A minibinder on the surface of an EF-hand protein

The surface this binder covered ran along a target helix bearing neighbouring glycines, over a loop that displays an arginine and a phenylalanine, and onto the next helix. It also took in a patch nearer the C-terminus. The target was a Ca2+-binding EF-hand superfamily protein from Allocatelliglobosispora scoriae, and the binder was a helical miniprotein of 70 residues.

Target sequence: MTANGVDVISAVQRAKLDHRFSLLDVAGKGYLDRTDYAELARQIAGGAQLRFDDPRRQEIVDSLLGLWDILAVHADADGRLSREAWQASVQESVFEPDGFERVMEPVAASVIAGYDGDGDGELDRAEFEAVLMSIRVDAEGAAAAFARLDTRGSGKLSREQLMVALREFLVSDDPDSPGNMLLGSF

Starting binder: SPSPAFLRRLYQKAQEKLFEKFQEKYEKASEAERKFLLQQYEGDAQFIKEAFQAALKGSEYAAREMLLWL

Here is the predicted structure of the unmutated complex.
């Protein structure tokens, strides 16, 4: 473990970061840039069928590009983050105390609001699975994640349940954490 | 400001690129994934159409949004 924070993660945390990077790096370039995050935002908004003038579309775009701006501190001269640089940026921002709430929760909130068709603060199975497929989790993985998280069998996930699961996926080092399946198997 | 003819060509190219990307994903997808991909494609196609209409009315933002699909 080093004092700079980039080497202080478990094998489970690293596997989850590797999985997330691979979902983001669609072309397999070995790096991410701002256009990857802009493209992801468009994919998410399209999956929610948000119209051109729906303010929730801009909220999703702004939150994802804001996330890129936070992560880009280790970008090279061409504005590119290698897998290793991206992982270090996530560790230095999201894994810090209150990092999830400051950095990731606003992003997650914008996406949930975009997919919450009746505005009740919850996502039903179809809405939740659509969110995960919009970020390139396959349908089998999305269904498995819902089944694992819907512990009460209600057919819906509250915003609170979703935030807990996302936090567990991103920062937990417990290999048995229920949130580990949030972005599909890895 | 861009001409209507230029904006129409941009619109057509954006729709062509969207369809090409959709088709590539759709051919590899499971039945459940295909349902989602169709919804996403329909949403994106409608967005590009609305951006085109706004760009014809002078929106520079809408014109830039169409360019991002190329």
């Amino acid at each position: 473990m080093t004092a700079n924070g980039v080497d202080v993660i478990s094998a489970v945390q690293r596997a989850k970061l590797d999985h997330r990077f691979s979902l983001l790096d669609v072309a397999g370039k070995g790096y991410l840039d701002r256009t990857d995050y802009a493209e992801l935002a468009r994919q998410i908004a399209g999956g929610a069928q948000l119209r051109f003038d729906d303010p929730r579309r801009q909220e999703i775009v702004d939150s994802l590009l804001g996330l890129w701006d936070i992560l880009a501190v280790h970008a090279d001269a061409d504005g590119r983050l290698s897998r290793e640089a991206w992982q270090a940026s996530v560790q230095e921002s999201v894994f810090e105390p209150d990092g999830f709430e400051r950095v990731m929760e606003p992003v997650a909130a914008s996406v949930i609001a975009g997919y919450d068709g009746d505005g009740d603060g919850e996502l039903d199975r179809a809405e939740f699975e659509a969110v995960l497929m919009s970020i390139r989790v396959d349908a089998e993985g999305a269904a498995a994640a819902f089944a694992r998280l819907d512990t009460r069998g209600s057919g819906k996930l509250s915003r609170e349940q979703l935030m807990v699961a996302l936090r567990e996926f991103l920062v937990s080092d417990d290999p048995d954490s229920p949130g580990n399946m949030l972005l599909g198997s890895f | 400001s861009p001409s209507p003819a230029f904006l129409r060509r941009l619109y057509q190219k954006a729709q062509e690129k969207l369809f090409e990307k959709f088709q590539e994903k759709y051919e590899k997808a499971s039945e459940a994934e295909r349902k989602f991909l169709l919804q996403q494609y329909e949403g994106d196609a409608q967005f590009i159409k609305e951006a085109f209409q706004a760009a014809l009315k002078g929106s520079e933002y809408a014109a830039r949004e169409m360019l991002l699909w190329l």

At the start, the binder's second helix made most of the contacts, reaching from target Met133 and Ala139 across Gly46 and Gly47 to Arg51 and Phe52 in the loop. Its third helix met target Phe52, Gln58 and Arg42. Every structure and effect on binding here is a computed estimate, presumably reasonable but never measured. Each candidate was compared with the parent, meaning the best design so far, and its swaps were kept only if it became the new parent.

Tyr61→Ile with Leu68→Trp underperformed badly in silico. In the parent, Tyr61 lay against target Phe52 and hydrogen-bonded to target Gln58, while the backbone of Leu68 bonded to target Arg42. The candidate could not be placed reliably on the target, so its contacts offered no explanation.

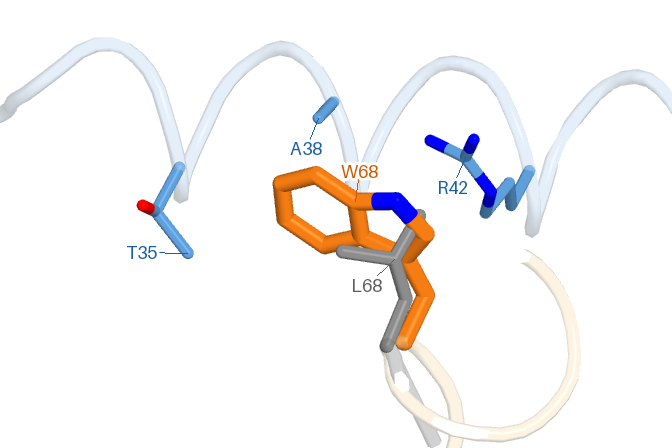
Leu68→Trp near target Thr35, Ala38 and Arg42, with the old side chain gray, the new one orange and target residues blue. Here and below, any dashes link polar atoms that lie close in one sampled model; the discussion ignores those that don't recur across predictions.

For Phe36→Tyr and Gln40→Ser, the predicted effect was negative. Tyrosine still covered target Ala130, Met133 and Ser134 but lost Gly47. Serine only grazed the target glycines and lacked glutamine's hydrogen bond to the backbone of target Gln43, probably because it was too short to reach.

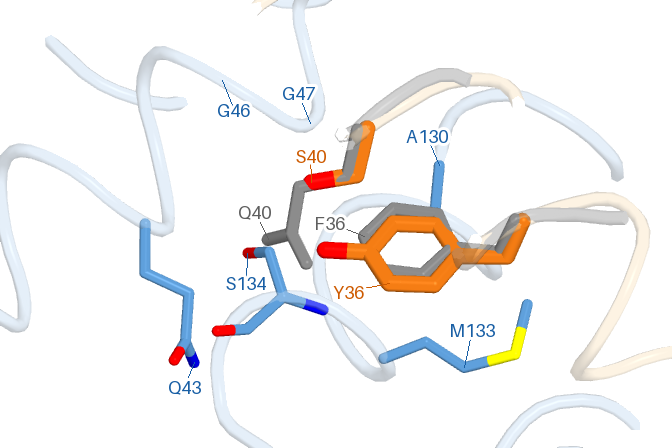
Phe36→Tyr and Gln40→Ser with target Gln43, Gly46, Gly47, Met133 and Ser134.

With Phe47→Tyr and Tyr61→Phe, the modelled interface improved, and this candidate became the parent. Tyr47 kept the old ring's contacts with target Phe52 and Arg57 and added Arg51. Phe61 gave up the hydrogen bond to target Gln58 but stayed against Phe52, which suggests that the ring mattered more than the hydroxyl there.

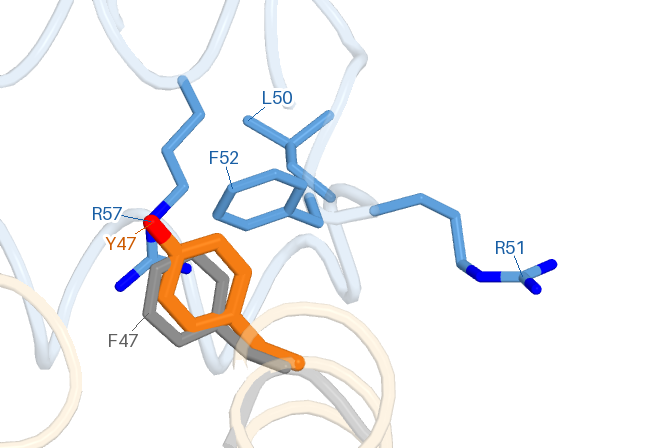
Phe47→Tyr among target Leu50, Arg51, Phe52 and Arg57.

Gln40→Arg plus Asp44→Gln was far inferior by the score. Arg40 hydrogen-bonded to target Gln43 but no longer to its backbone, while Gln44 settled against target Gly46, which aspartate had only brushed. Longer side chains may fit poorly where the helices run close, though the contacts did not explain so large a drop.

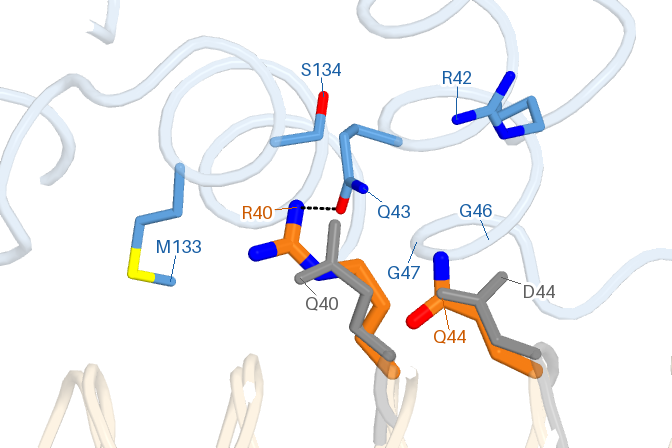
Gln40→Arg and Asp44→Gln beside target Arg42, Gln43, Gly46 and Gly47.

Glu24→Ala and Asp44→His were predicted to be strongly deleterious, and no dependable pose emerged. Glu24, in the binder's first helix, had no steady contact with the target, and Asp44 lightly touched target Arg42 and Gly46. A histidine ring may have crowded that spot, but an effect of Ala24 could not be excluded.

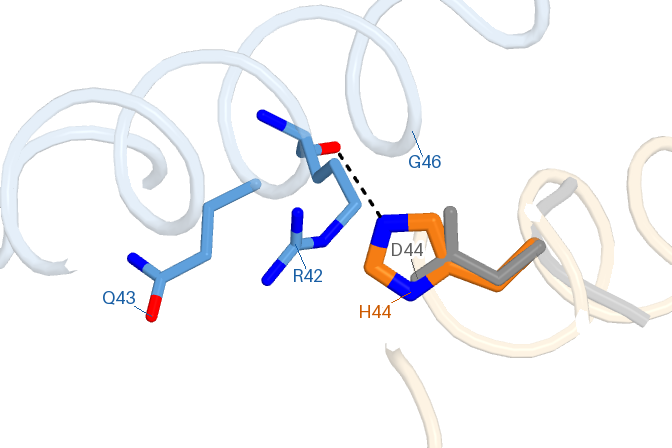
Asp44→His beside target Arg42, Gln43 and Gly46.

The modelled interface deteriorated sharply with Glu33→Asp and Tyr47→Leu, leaving the binder's position uncertain. Glu33 had rested on target Asp138 and Ala139 and bonded to the latter's backbone, while Tyr47 had met target Arg51, Phe52 and Arg57. Shortening both side chains plausibly loosened separate anchors at once.

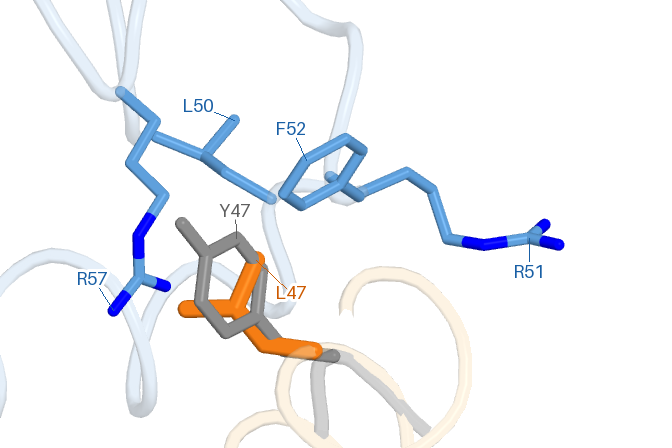
Tyr47→Leu, laid onto the parent's pose, with target Arg51, Phe52 and Arg57.

Glu33→Met with Gln40→Tyr had a strongly negative predicted effect. Methionine cannot reproduce glutamate's hydrogen bond to the backbone of target Ala139, and tyrosine may be too bulky for glutamine's place over the target glycines. Without a trustworthy pose, both ideas remained conjecture.

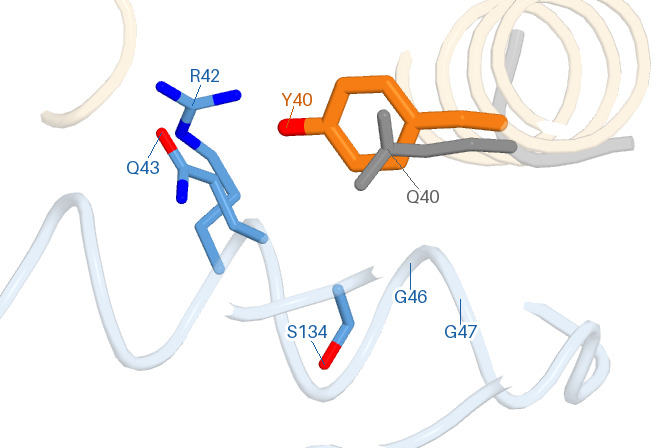
Gln40→Tyr near target Gln43, Gly46, Gly47 and Ser134.

The candidate carrying Ala54→Met and Ala62→Leu greatly underperformed in silico and found no convincing placement. Both alanines had sat directly against target Phe52, so much larger side chains may have filled the space that its ring needed.

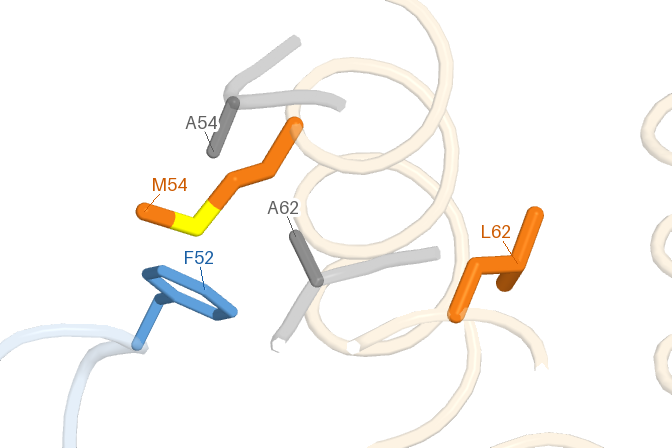
Ala54→Met and Ala62→Leu around target Phe52.

Asp44→Asn and Ala54→Val were predicted to be beneficial, and both passed into a new parent. Valine kept the contact with target Phe52 while offering a little more hydrophobic surface. Asn44 lightly touched target Gln43 and Arg57 as well as Arg42 and Gly46, and binder Gln40 left Gly46 to lean on Gln43 with an added hydrogen bond. Either site could have supplied the gain.

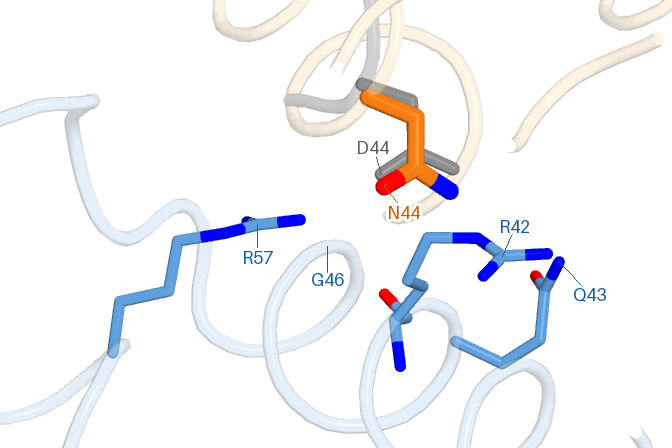
Asp44→Asn with target Arg42, Gln43, Gly46 and Arg57.

Lys25→Arg together with Asn44→Glu was much inferior by the score. Glu44 pressed on target Arg42 and Gly46 and formed a salt bridge with Arg57, but binder Gln40 lost its added bond to target Gln43. Where Lys25 had skimmed that same glutamine, Arg25 lay against target Arg136. Repulsion between these arginines may have helped outweigh the salt bridge.

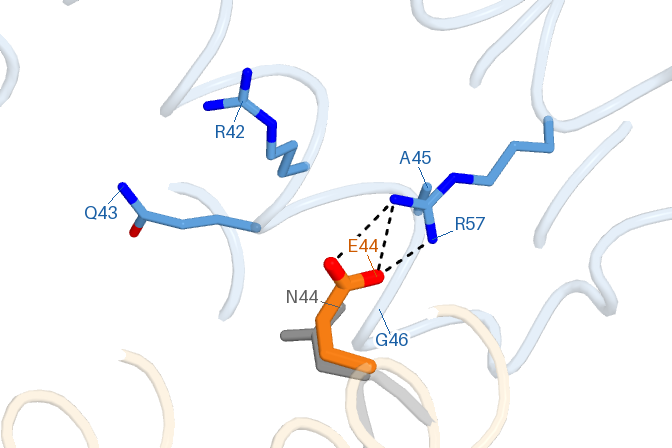
Asn44→Glu near target Arg42, Gln43, Gly46 and Arg57.

Leu68→Gly with Trp69→Tyr outperformed the parent in silico and replaced it. Glycine gave up leucine's side-chain contact with target Arg42 but kept the backbone hydrogen bond, which needs no side chain. Tyr69 lay on Arg42 as tryptophan had and also bonded to target Arg57, while binder Asn44 gained a bond to target Gln43. These polar links may account for the improvement.

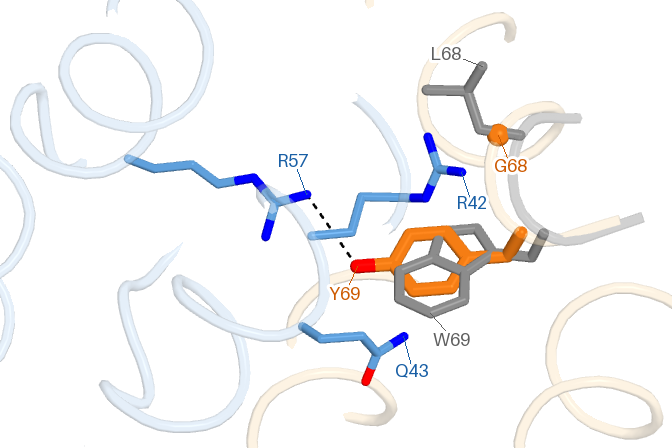
Leu68→Gly and Trp69→Tyr with target Arg42, Gln43 and Arg57.

After Gln40→Ile and Tyr47→His, the modelled interface deteriorated. Isoleucine still touched target Gln43 but had no polar group to continue glutamine's hydrogen bonds. Histidine preserved a bond to target Arg57 that Tyr47 was making in this parent, yet the smaller ring lost contact with target Arg51.

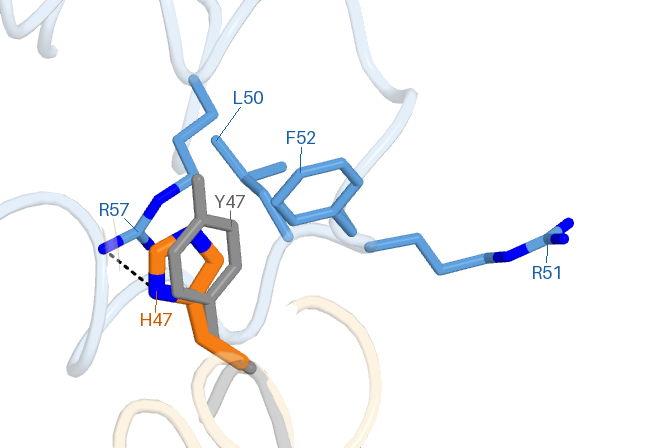
Tyr47→His among target Leu50, Arg51, Phe52 and Arg57.

The predicted effect of Glu50→Asn and Phe61→Ile was strongly negative. Glu50 had held the target loop through a salt bridge to Arg51 and a hydrogen bond to the backbone of Phe52, whereas the shorter, neutral asparagine hardly reached Phe52. Ile61 made no steady contact in place of the ring, so both swaps withdrew from the same target residue.

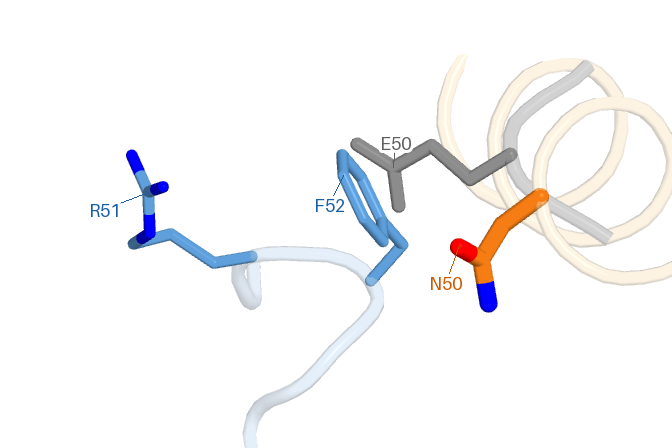
Glu50→Asn beside target Arg51 and Phe52.

Gln40→His and Gly43→Asn underperformed by a wide margin in silico. His40 kept the bond to the backbone of target Gln43 but lost the one to its side chain. Asn43 bonded to the backbone of target Gly46 and met Gln49, both only grazed before. However, binder Phe36 and Gln39 lost their hold on target Gly47, and Gln39 its bond to target Gln49, as if the added bulk had wedged the helices apart.

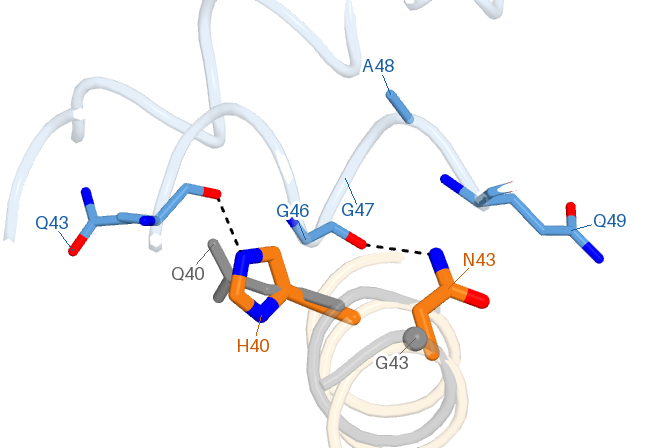
Binder swaps Gln40→His and Gly43→Asn facing target Gln43, Gly46, Gly47 and Gln49.

Glu33→Leu paired with Tyr47→Val was predicted to be highly deleterious. Leucine removed a negative charge near target Asp138, but it also lost the backbone bond to target Ala139 and merely brushed Met133. Valine retained target Phe52 and Arg57 as neighbours, without the Arg57 hydrogen bond or the Arg51 contact.

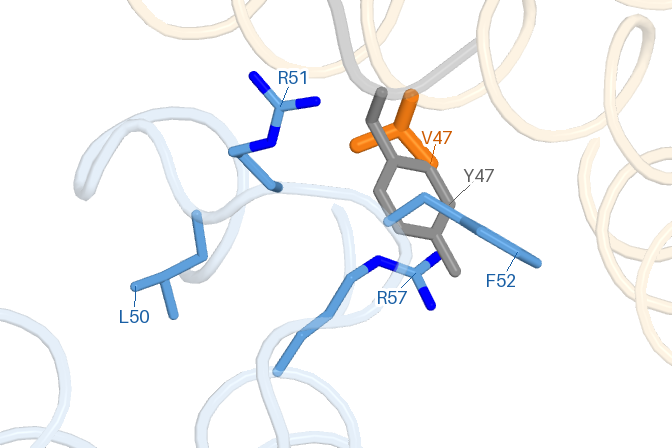
Tyr47→Val with target Leu50, Arg51, Phe52 and Arg57.

With Gly43→Gln and Tyr47→Ile, the candidate was far inferior by the score and had no reliable pose. Binder Gly43 had sat close to target Gly46 and Gln49, perhaps leaving little room for glutamine. Isoleucine could offer the target neither tyrosine's flat ring nor its hydrogen bond to Arg57.

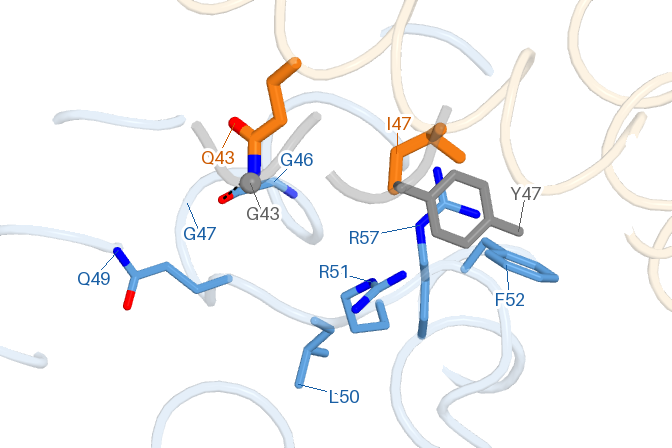
Binder swaps Gly43→Gln and Tyr47→Ile near target Gly46, Gln49, Arg51, Phe52 and Arg57.

Asn44→Asp and Tyr47→Phe, both returns to starting residues, had a negative predicted effect. Binder positions 44 and 40 each lost a hydrogen bond to target Gln43. Phenylalanine stayed against target Phe52 and Arg57 but lost the Arg57 bond and the Arg51 contact, consistent with a useful role for tyrosine's hydroxyl.

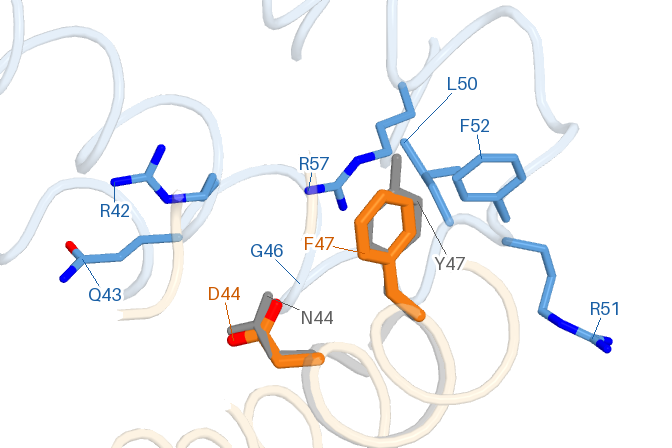
Asn44→Asp and Tyr47→Phe with target Arg42, Gln43, Arg51, Phe52 and Arg57.

Gln39→Leu and Tyr47→Leu made the modelled interface deteriorate severely. Leu39 kept its backbone bond to target Gln49 but lost glutamine's packing there and its bond to the backbone of target Gly47. Leu47 touched the same residues as tyrosine, yet neither it nor binder Tyr69 now bonded to target Arg57. Hydrophobic contact apparently could not replace those polar links.

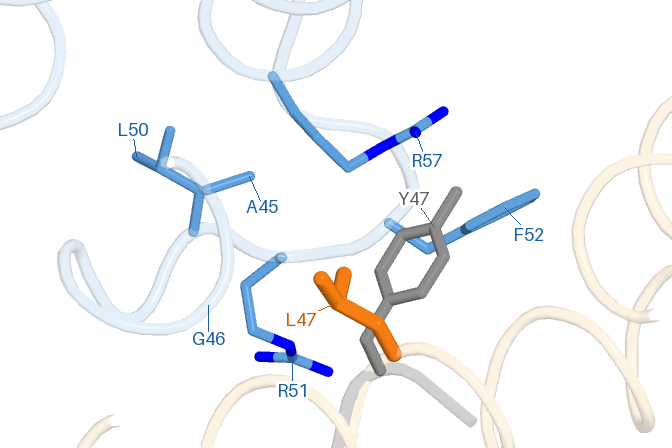
Tyr47→Leu among target Gly46, Leu50, Arg51, Phe52 and Arg57.

The best design overall therefore carried Asp44→Asn, Phe47→Tyr, Ala54→Val, Tyr61→Phe, Leu68→Gly and Trp69→Tyr. It was far superior to the start by the score, and its interface was predicted with confidence.

Final binder: SPSPAFLRRLYQKAQEKLFEKFQEKYEKASEAERKFLLQQYEGNAQYIKEAFQVALKGSEFAAREMLGYL

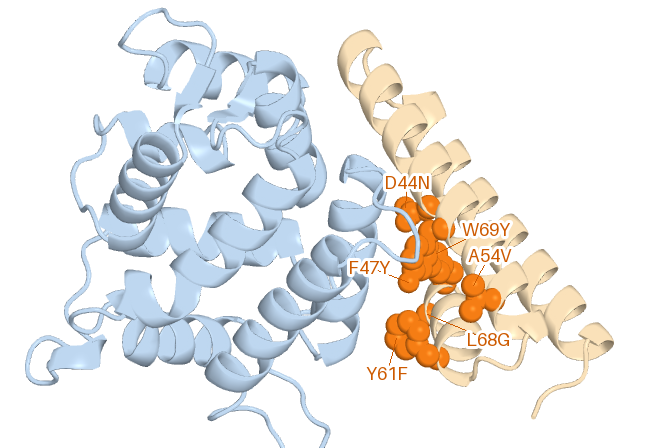
The final complex, with the target pale blue, the binder pale orange and side chains that differ from the start as orange spheres.

Because the swaps came in pairs, the preferences of individual positions are inferences. Around target Phe52, the predictions favored a snug rim of binder residues: tyrosine at 47, phenylalanine at 61 and small hydrophobic side chains at 51, 54 and 62. The nearby target arginines took polar partners, with Arg51 pairing with binder Glu50, Arg57 with binder Tyr47, Glu65 and Tyr69, and Arg42 with the backbone of binder Gly68.

Along the target's glycine-bearing helix, the predictions favored glutamine at binder positions 39 and 40, glycine at 43 and the short, neutral asparagine at 44. Beyond it, binder Phe36 covered target Met133, and binder Glu33 reached the backbone of target Ala139 despite a like charge nearby. The changes to avoid, by these predictions, were aliphatic replacements for the rings at 47 and 61, large side chains at 43, 44, 54 and 62, and swaps that gave up the hydrogen bonds from 33, 39, 40 and 50 to the target's backbone.